# Mutating a minibinder against MraZ

The target is the bacterial transcriptional regulator MraZ.

Target sequence: MALFLSTTINKLDKKGRISLPANFRAVLNDKQAQSIVLFKSPVHECLEGFDPIFVEEISGRLDDGFDMFSTEQDDLATALFGEAVQLSLDETGRMVLPELLVSHAGLDGEAAFIGLGKKFQIWNPEKLQERRNSARSNVKSKGLTLPVQRERGGND

Starting minibinder: SSQYEAIKEVMRRLARRVKRAMRRNPELARPAIRYFFFVFEILTEFFGFDPDEMWDEIWDDDDDDDDDDA

Folding the sequences together gives this model.
């Protein structure tokens, strides 16, 4: 199964047109897809990107079968998918980013695509660098690593 | 963001429902726990949530003392 990998910076024009990286297009082609789904990240000033087959799987499983959680399922779907967009690629692999998404990620003239396996993200390149620097520093200063789970093995 | 807080509030409600099932309805506890951790995994793996911070705010949230099963 092909994965979204590597980081590529592509130019974003004034109309919001940008190419999906060639290796990301290869992942979509392997899945026989010609579109992506983008979400505003709830946590970061970036966009979360997925192929539509993965989104359909997640959405179906979130809606799966529990009447006791029906309200929570609806609220979660609204919060996660209510502003998602599906973007088709033209035959040269370009797409048009809506202004709302460009603004959310603070994109200006360029965008960085970072592959994270089953998903990718779209960032302002400078903000991505700042996140990478912060994450690297946190590992060295806070972490001697390792998952410090307060409730390891517990329900709390 | 308002999206971030809305998601956390849904997860707090799920956690309360799971805890109630564990106390009151053991046949529902296992499916409830499974669904909660599935959603938790989706949010932390794919939507950027920090697993430790989210767990502390959701599972250990003490401001939910309004006990519906009095």
């Amino acid at each position: 199964m092909a994965l979204f990998l590597s980081t590529t910076i592509n130019k974003l024009d004034k109309k919001g047109r940008i190419s999906l990286p060639a290796n990301f297009r290869a992942v979509l082609n392997d899945k026989q897809a010609q579109s992506i789904v983008l979400f505003k990240s709830p946590v970061h000033e970036c966009l979360e990107g997925f192929d539509p087959i993965f989104v359909e799987e997640i959405s179906g499983r979130l809606d799966d079968g529990f009447d006791m959680f029906s309200t929570e399922q609806d609220d979660l779907a609204t919060a996660l998918f209510g502003e998602a967009v599906q973007l088709s690629l033209d035959e040269t692999g370009r797409m048009v980013l809506p202004e709302l998404l460009v603004s959310h990620a603070g994109l200006d003239g360029e965008a960085a695509f970072i592959g994270l396996g089953k998903k990718f993200q779209i960032w302002n390149p400078e903000k991505l660098q700042e996140r990478r620097n912060s994450a690297r520093s946190n590992v060295k200063s806070k972490g001697l690593t390792l998952p410090v789970q307060r409730e390891r093995g517990g329900n709390d | 963001s308002s999206q971030y807080e809305a998601i956390k509030e849904v997860m707090r409600r799920l956690a309360r429902r799971v805890k109630r099932a564990m106390r009151r309805n053991p046949e529902l506890a296992r499916p409830a726990i499974r669904y909660f951790f599935f959603v938790f995994e989706i949010l932390t793996e794919f939507f950027g949530f920090d697993p430790d911070e989210m767990w502390d705010e959701i599972w250990d949230d003490d401001d939910d003392d309004d006990d519906d099963d009095a």

Every structure and binding outcome described here was computed, and none was measured.

## 1. F47W/W59T

F47W/W59T left predicted binding essentially unchanged from the reference, the best design so far, which at this point was the starting sequence. The binder's loop residue Phe47 lay against a hydrophobic patch formed by the target's Phe39, Pro42, Phe50 and Leu80. Tryptophan kept these partners and reached Phe81 too, suggesting room for a larger ring. Binder position 59 had no stable target contact either way.

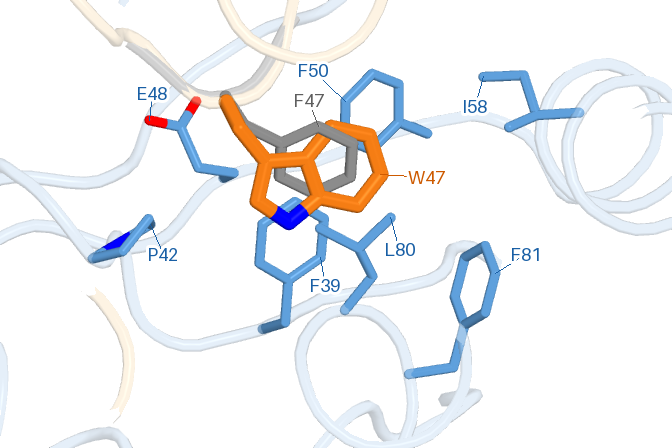
F47W, with the old side chain in gray, the new one in orange and target residues, including Phe39, Pro42, Phe50, Leu80 and Phe81, in blue. Dashes in these pictures mark polar contacts in a single prediction; the text follows the consensus of the predictions, so the two can differ.

## 2. D56H

The D56H mutant ranked level with the reference. Neither aspartate nor histidine at this site in the binder's third helix engaged the target consistently, which probably explains why removing the charge mattered so little.

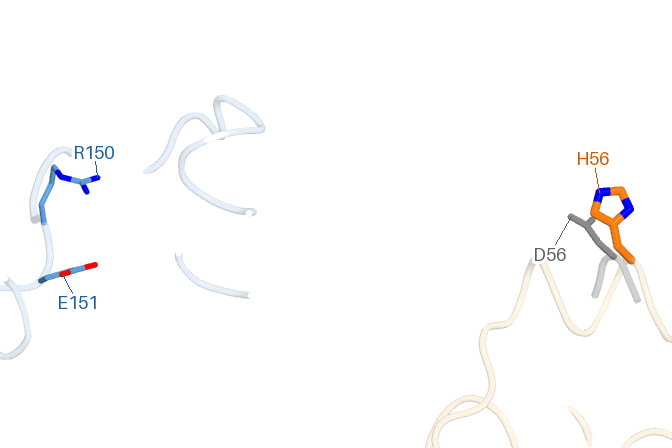
D56H with the target's Arg150 and Glu151.

## 3. A32S/F47L/D56E

A32S/F47L/D56E was a poorer predicted binder. Leu47 retained the target's Phe39 and Phe50 and met Glu48, but gave up Pro42 and Leu80. In the binder's second helix, Ser32 touched the target's Phe69 as alanine had, while binder Glu56 stayed clear of the interface. Incomplete filling of the hydrophobic patch is the likeliest cause, though the mutations were not separated.

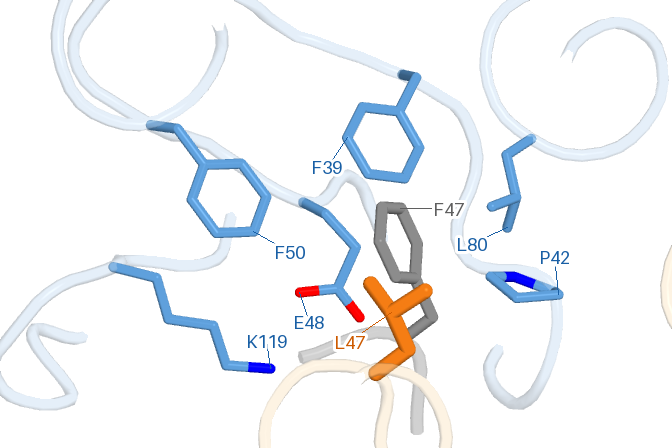
F47L with the target's Phe39, Pro42, Glu48, Phe50 and Leu80.

## 4. F47R/D56N

With F47R/D56N, predicted binding was reduced. Arg47 held only Phe39 of the target's hydrophobic patch, and the nearby binder Phe49 lost the target's Val43. Since Asn56 made no lasting contact, I suspect the arginine, whose charged tip is a poor substitute for a ring among nonpolar side chains.

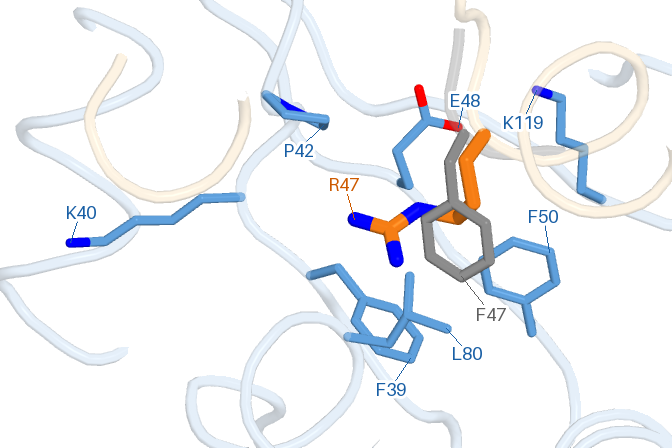
F47R with the target's Phe39, Pro42, Phe50 and Leu80.

## 5. L14M/Y35K/W55F

L14M/Y35K/W55F ranked about the same as the reference. Tyr35, in the binder's second helix, had rested against the target's Leu62, Phe69 and Gln73 and hydrogen-bonded to the Leu62 backbone. Lysine kept that bond, added bonds to Gln73 and the Arg61 backbone, formed a salt bridge with Asp64, and lay along Phe66 and Phe69.

These gains may have been offset as the binder's Val39 and Ile42 lost the target's Leu76 and Ile58. Binder Met14 preserved leucine's contacts with target Phe69 and Glu72, and binder position 55 remained outside the interface.

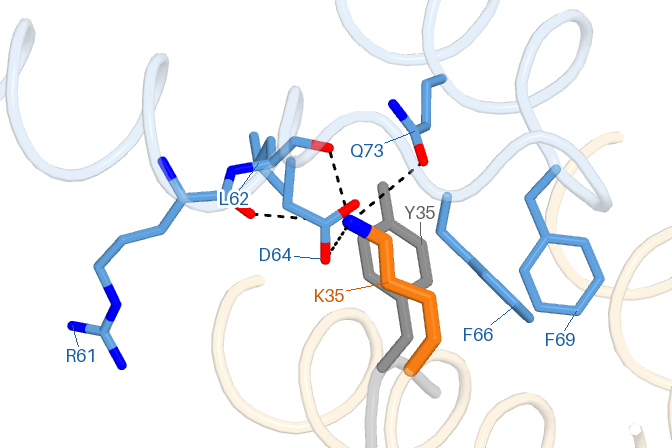
Y35K with the target's Arg61, Leu62, Asp64, Phe66, Phe69 and Gln73.

## 6. A32I

Predicted binding was about the same with A32I. The larger side chain added the target's Phe66 to alanine's contact with Phe69, but the binder's Tyr35 no longer leaned on target Leu62, nor binder Val39 on target Leu76. The extra bulk seemed to redistribute the packing without a net gain.

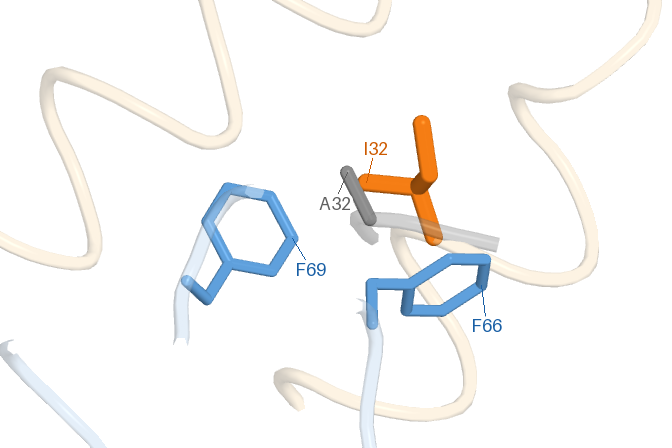
A32I with the target's Phe66 and Phe69.

## 7. Q3E/P31E/G48F

Q3E/P31E/G48F scored below the reference. Gln3, in the binder's first helix, had touched the target's Pro42 and hydrogen-bonded to the Ala79 backbone. Glutamate lost both interactions and brought its negative charge close to the target's Glu83. Binder Glu31 kept proline's contact with target Phe66, and the new loop residue Phe48 reached target Leu116 and Lys119. Charge repulsion is a plausible cause, but replacing a proline and a glycine could also have disturbed the backbone.

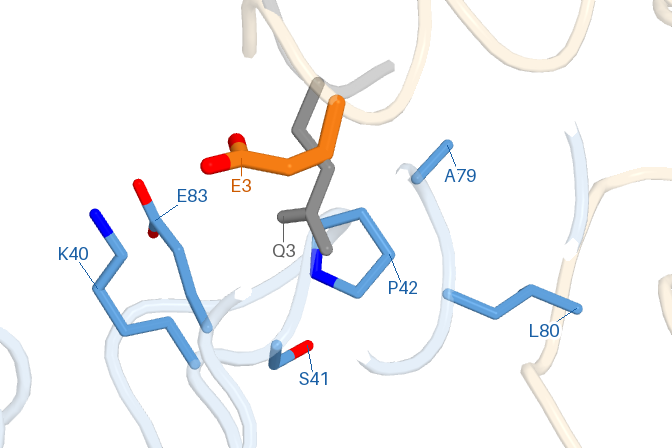
Q3E with the target's Pro42, Ala79 and Glu83.

## 8. E45S

E45S made no appreciable difference to predicted binding. Glu45, in the binder's second helix, only grazed the target's Lys119, as did serine. The opposite charges had apparently contributed little.

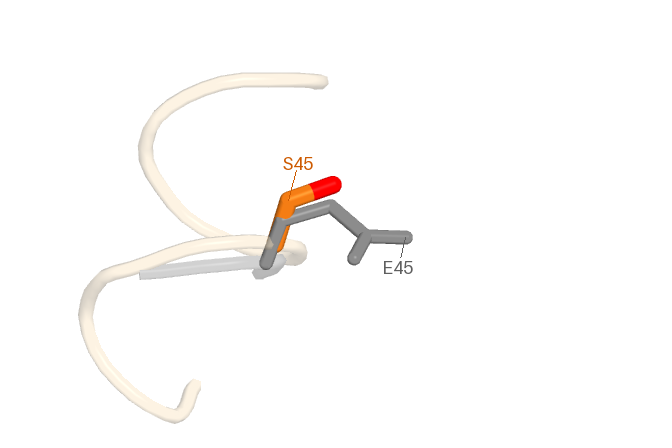
E45S, with no target residue near enough to be drawn.

## 9. I7A

I7A reduced predicted binding. Ile7 extended from the binder's first helix to the target's Pro42 and Ala79, whereas alanine merely brushed Ala79. As the only mutation, it suggested that this nonpolar space needs more than a methyl group to fill it.

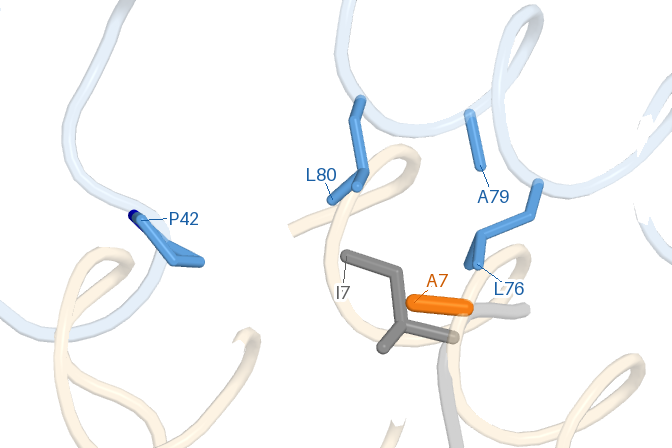
I7A with the target's Pro42, Leu76, Ala79 and Leu80.

## 10. Y35A

The Y35A mutant ranked worse. Alanine touched only the target's Phe66, forfeiting tyrosine's hydrogen bond to the Leu62 backbone and its packing against Leu62, Phe69 and Gln73. Together with the lysine mutant, this implied that reach and hydrogen bonding mattered more here than aromaticity.

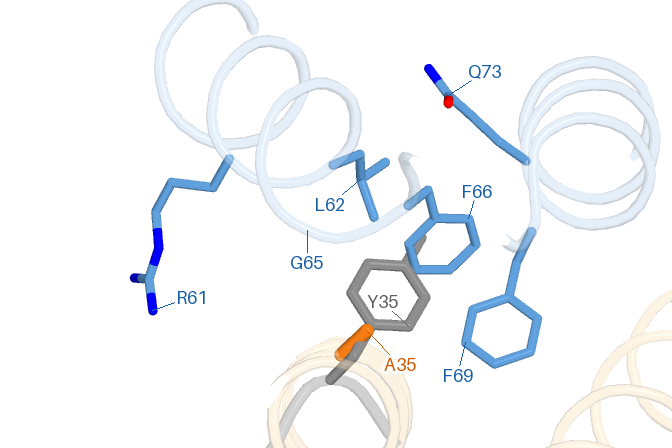
Y35A with the target's Leu62, Phe66, Phe69 and Gln73.

## 11. R13F/Y35Q

R13F/Y35Q scored far below the reference. The complex could not be modelled reliably, so only the original contacts offered clues. Arg13, in the binder's first helix, had formed salt bridges with the target's Glu72 and Asp75, which phenylalanine cannot do. Glutamine at binder position 35 can donate hydrogen bonds but is shorter than tyrosine or lysine. Either mutation, or both, could have been responsible.

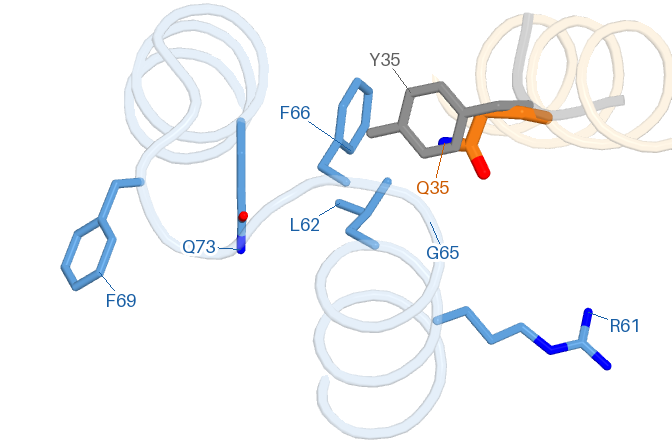
Y35Q with the target's Arg61, Leu62, Phe66, Phe69 and Gln73.

## 12. F46E

F46E gave a poorer predicted binder. Phe46, at the end of the binder's second helix, had contacted the target's Phe50, Phe54, Lys118 and Lys119. Glutamate kept the two rings and the backbone hydrogen bond to Lys119, but no longer packed against either lysine and formed no salt bridge. Holding a carboxylate against aromatic rings may have carried a desolvation cost.

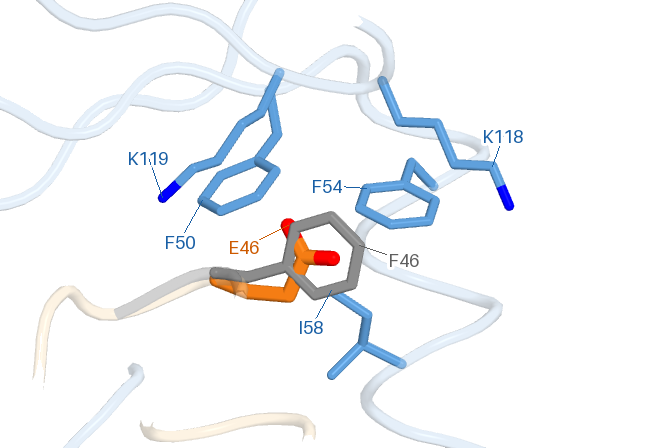
F46E with the target's Phe50, Phe54, Lys118 and Lys119.

## 13. I7D

Predicted binding fell sharply with I7D, and no trustworthy placement of the binder emerged. Isoleucine had faced the target's nonpolar Pro42 and Ala79. Aspartate presumably compounded the loss of bulk seen with alanine by putting a charge in that space.

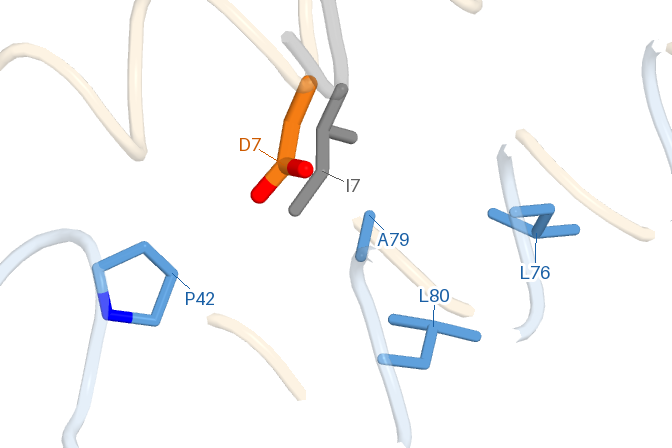
I7D with the target's Pro42, Leu76, Ala79 and Leu80.

## 14. F47N

F47N ranked far worse, and its binding mode was left uncertain. A small polar amide is unlikely to cover the target's Phe39, Pro42, Phe50 and Leu80 as phenylalanine did. This single mutation supported the pattern at binder position 47, where only the tryptophan mutant had matched the reference.

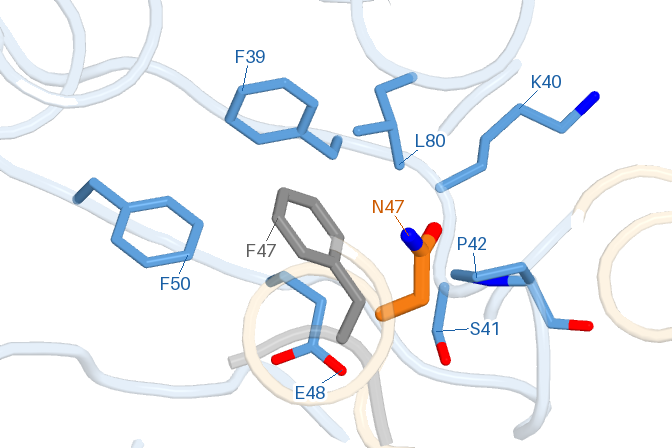
F47N, overlaid on the reference's pose, with the target's Phe39, Pro42, Phe50 and Leu80.

## 15. V10I/L14M

V10I/L14M improved predicted binding and became the reference. Both sites lie in the binder's first helix. Ile10 kept valine's contacts with the target's Glu72 and Asp75 and extended to Leu76, while Met14 stayed against Phe69 and Glu72. Nearby, binder Ala32 gained the target's Met68, although binder Arg17 lost its hydrogen bond to that residue's backbone.

The added hydrophobic reach of Ile10 is an attractive explanation. However, L14M had appeared before only alongside other mutations, so its share remained unknown.

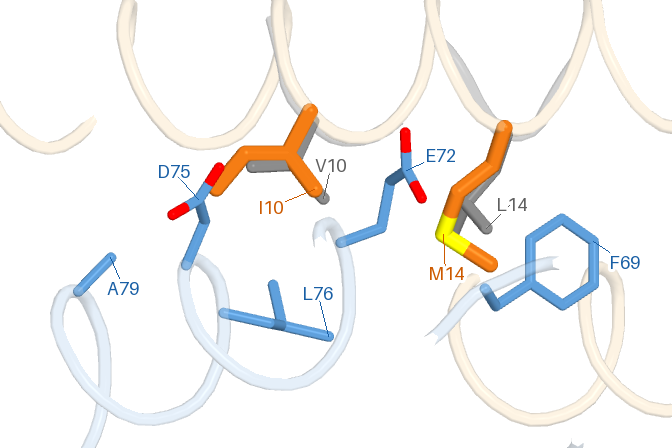
V10I/L14M with the target's Phe69, Glu72, Asp75 and Leu76.

## 16. R17K

Added to the new reference, R17K made a better predicted binder and was carried forward. Like arginine, this lysine in the binder's first helix lay against the target's Phe69 and Glu72 and formed a salt bridge with Glu72. It also settled against Met68 and restored the hydrogen bond to its backbone. The slimmer side chain probably fitted more closely while supplying the same charge.

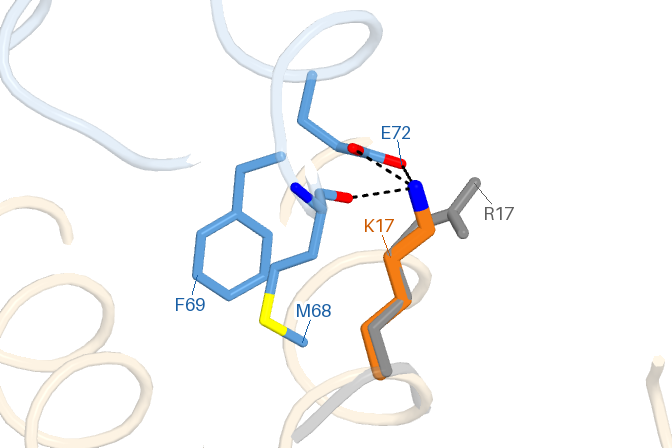
R17K with the target's Met68, Phe69 and Glu72.

## 17. Q3I/F46N/M54F

Q3I/F46N/M54F scored above the reference and replaced it. Binder Ile3 gave up glutamine's hydrogen bond to the target's Ala79 backbone but lay against Lys40 as well as Pro42. Binder Ile7 meanwhile exchanged target Ala79 for Leu76 and Leu80. Binder Asn46 kept the target's Phe50 and Phe54 and the backbone bond to Lys119, losing the packing against that lysine. The binder's own position 54, in its third helix, had no persistent target contact before or after.

Better nonpolar packing along the first helix may explain the gain, but no mutation was tested alone. Asn46 made the same contacts as the earlier glutamate, so contacts did not distinguish them; its lack of charge, or the accompanying mutations, might have.

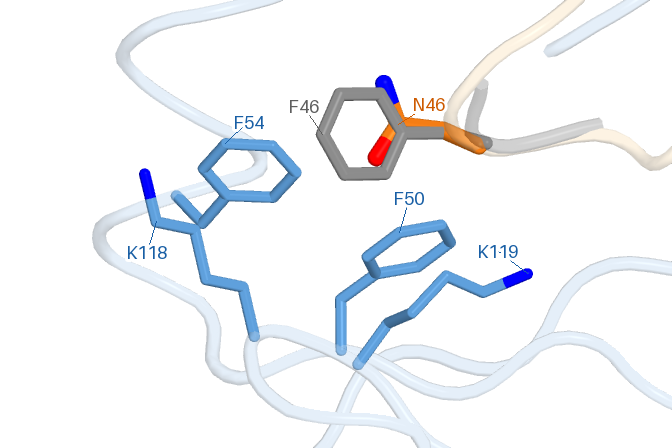
F46N with the target's Phe50, Phe54, Lys118 and Lys119.

## 18. Y35R/F38E

Y35R/F38E left predicted binding about unchanged, and the reference stood. Binder Arg35 hydrogen-bonded to the target's Gln73 and the backbones of Arg61, Leu62 and Asp64, while lying along Phe66 and Phe69. One turn further along the helix, Phe38 had covered the target's Arg61 and Leu62, but glutamate scarcely reached Arg61. The binder's Val39 and Ile42 also lost target Leu76 and Ile58, as in the Y35K mutant. New polar interactions may have balanced the lost packing.

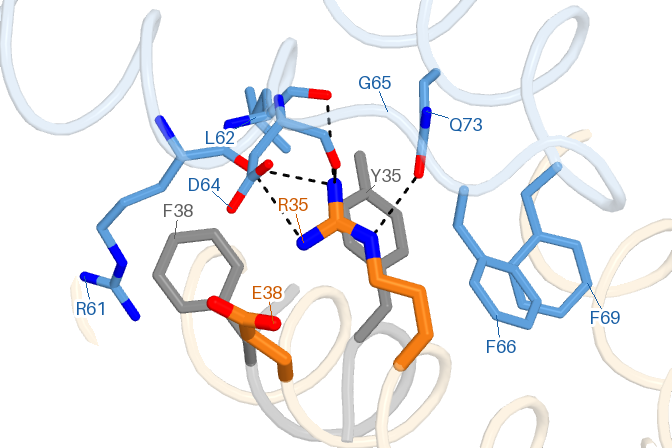
Y35R/F38E with the target's Arg61, Leu62, Asp64, Phe66, Phe69 and Gln73.

## The final design and the target's preferences

The best design was mutant 17, carrying Q3I/V10I/L14M/R17K/F46N/M54F relative to the start. It was a far better predicted binder than the starting sequence, with a confidently modelled interface.

Final sequence: SSIYEAIKEIMRRMARKVKRAMRRNPELARPAIRYFFFVFEILTENFGFDPDEFWDEIWDDDDDDDDDDA

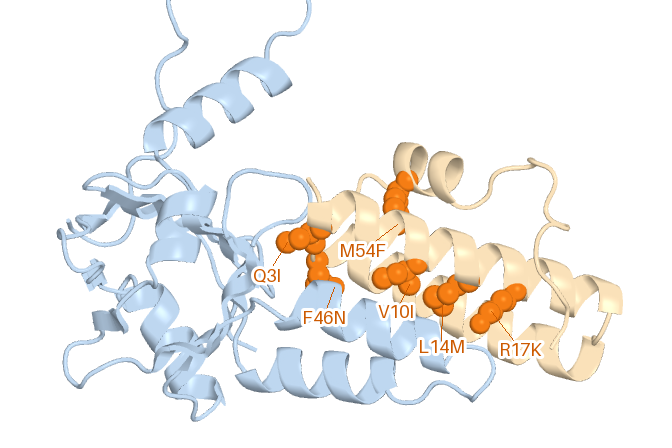
The final complex, with the target in pale blue, the binder in pale orange and side chains that differ from the start as orange spheres.

The predictions favored a large aromatic at binder position 47, over the target's Phe39, Pro42, Phe50 and Leu80, and a substantial hydrophobic residue at position 7, facing Leu76 and Leu80 in the final model. Isoleucines at binder positions 3 and 10 and methionine at 14 extended that nonpolar face, though their individual contributions were unresolved.

Near the target's Glu72 and Asp75, the favored designs carried positive charge, with Arg13 retained in the binder and lysine preferred to arginine at 17. Binder position 35 appeared to need a long hydrogen-bond donor able to reach the target's Leu62 backbone: tyrosine served, as did lysine or arginine alongside other mutations. Position 46 accepted phenylalanine or, in combination, asparagine, while substitutions at 45 and 56 could be made with little effect.

Above all, the predictions argued against small or polar side chains at binder positions 7 and 47. They also disfavored alanine at 35, glutamate at 46 and, less certainly, an acidic residue at 3 beside the target's Glu83.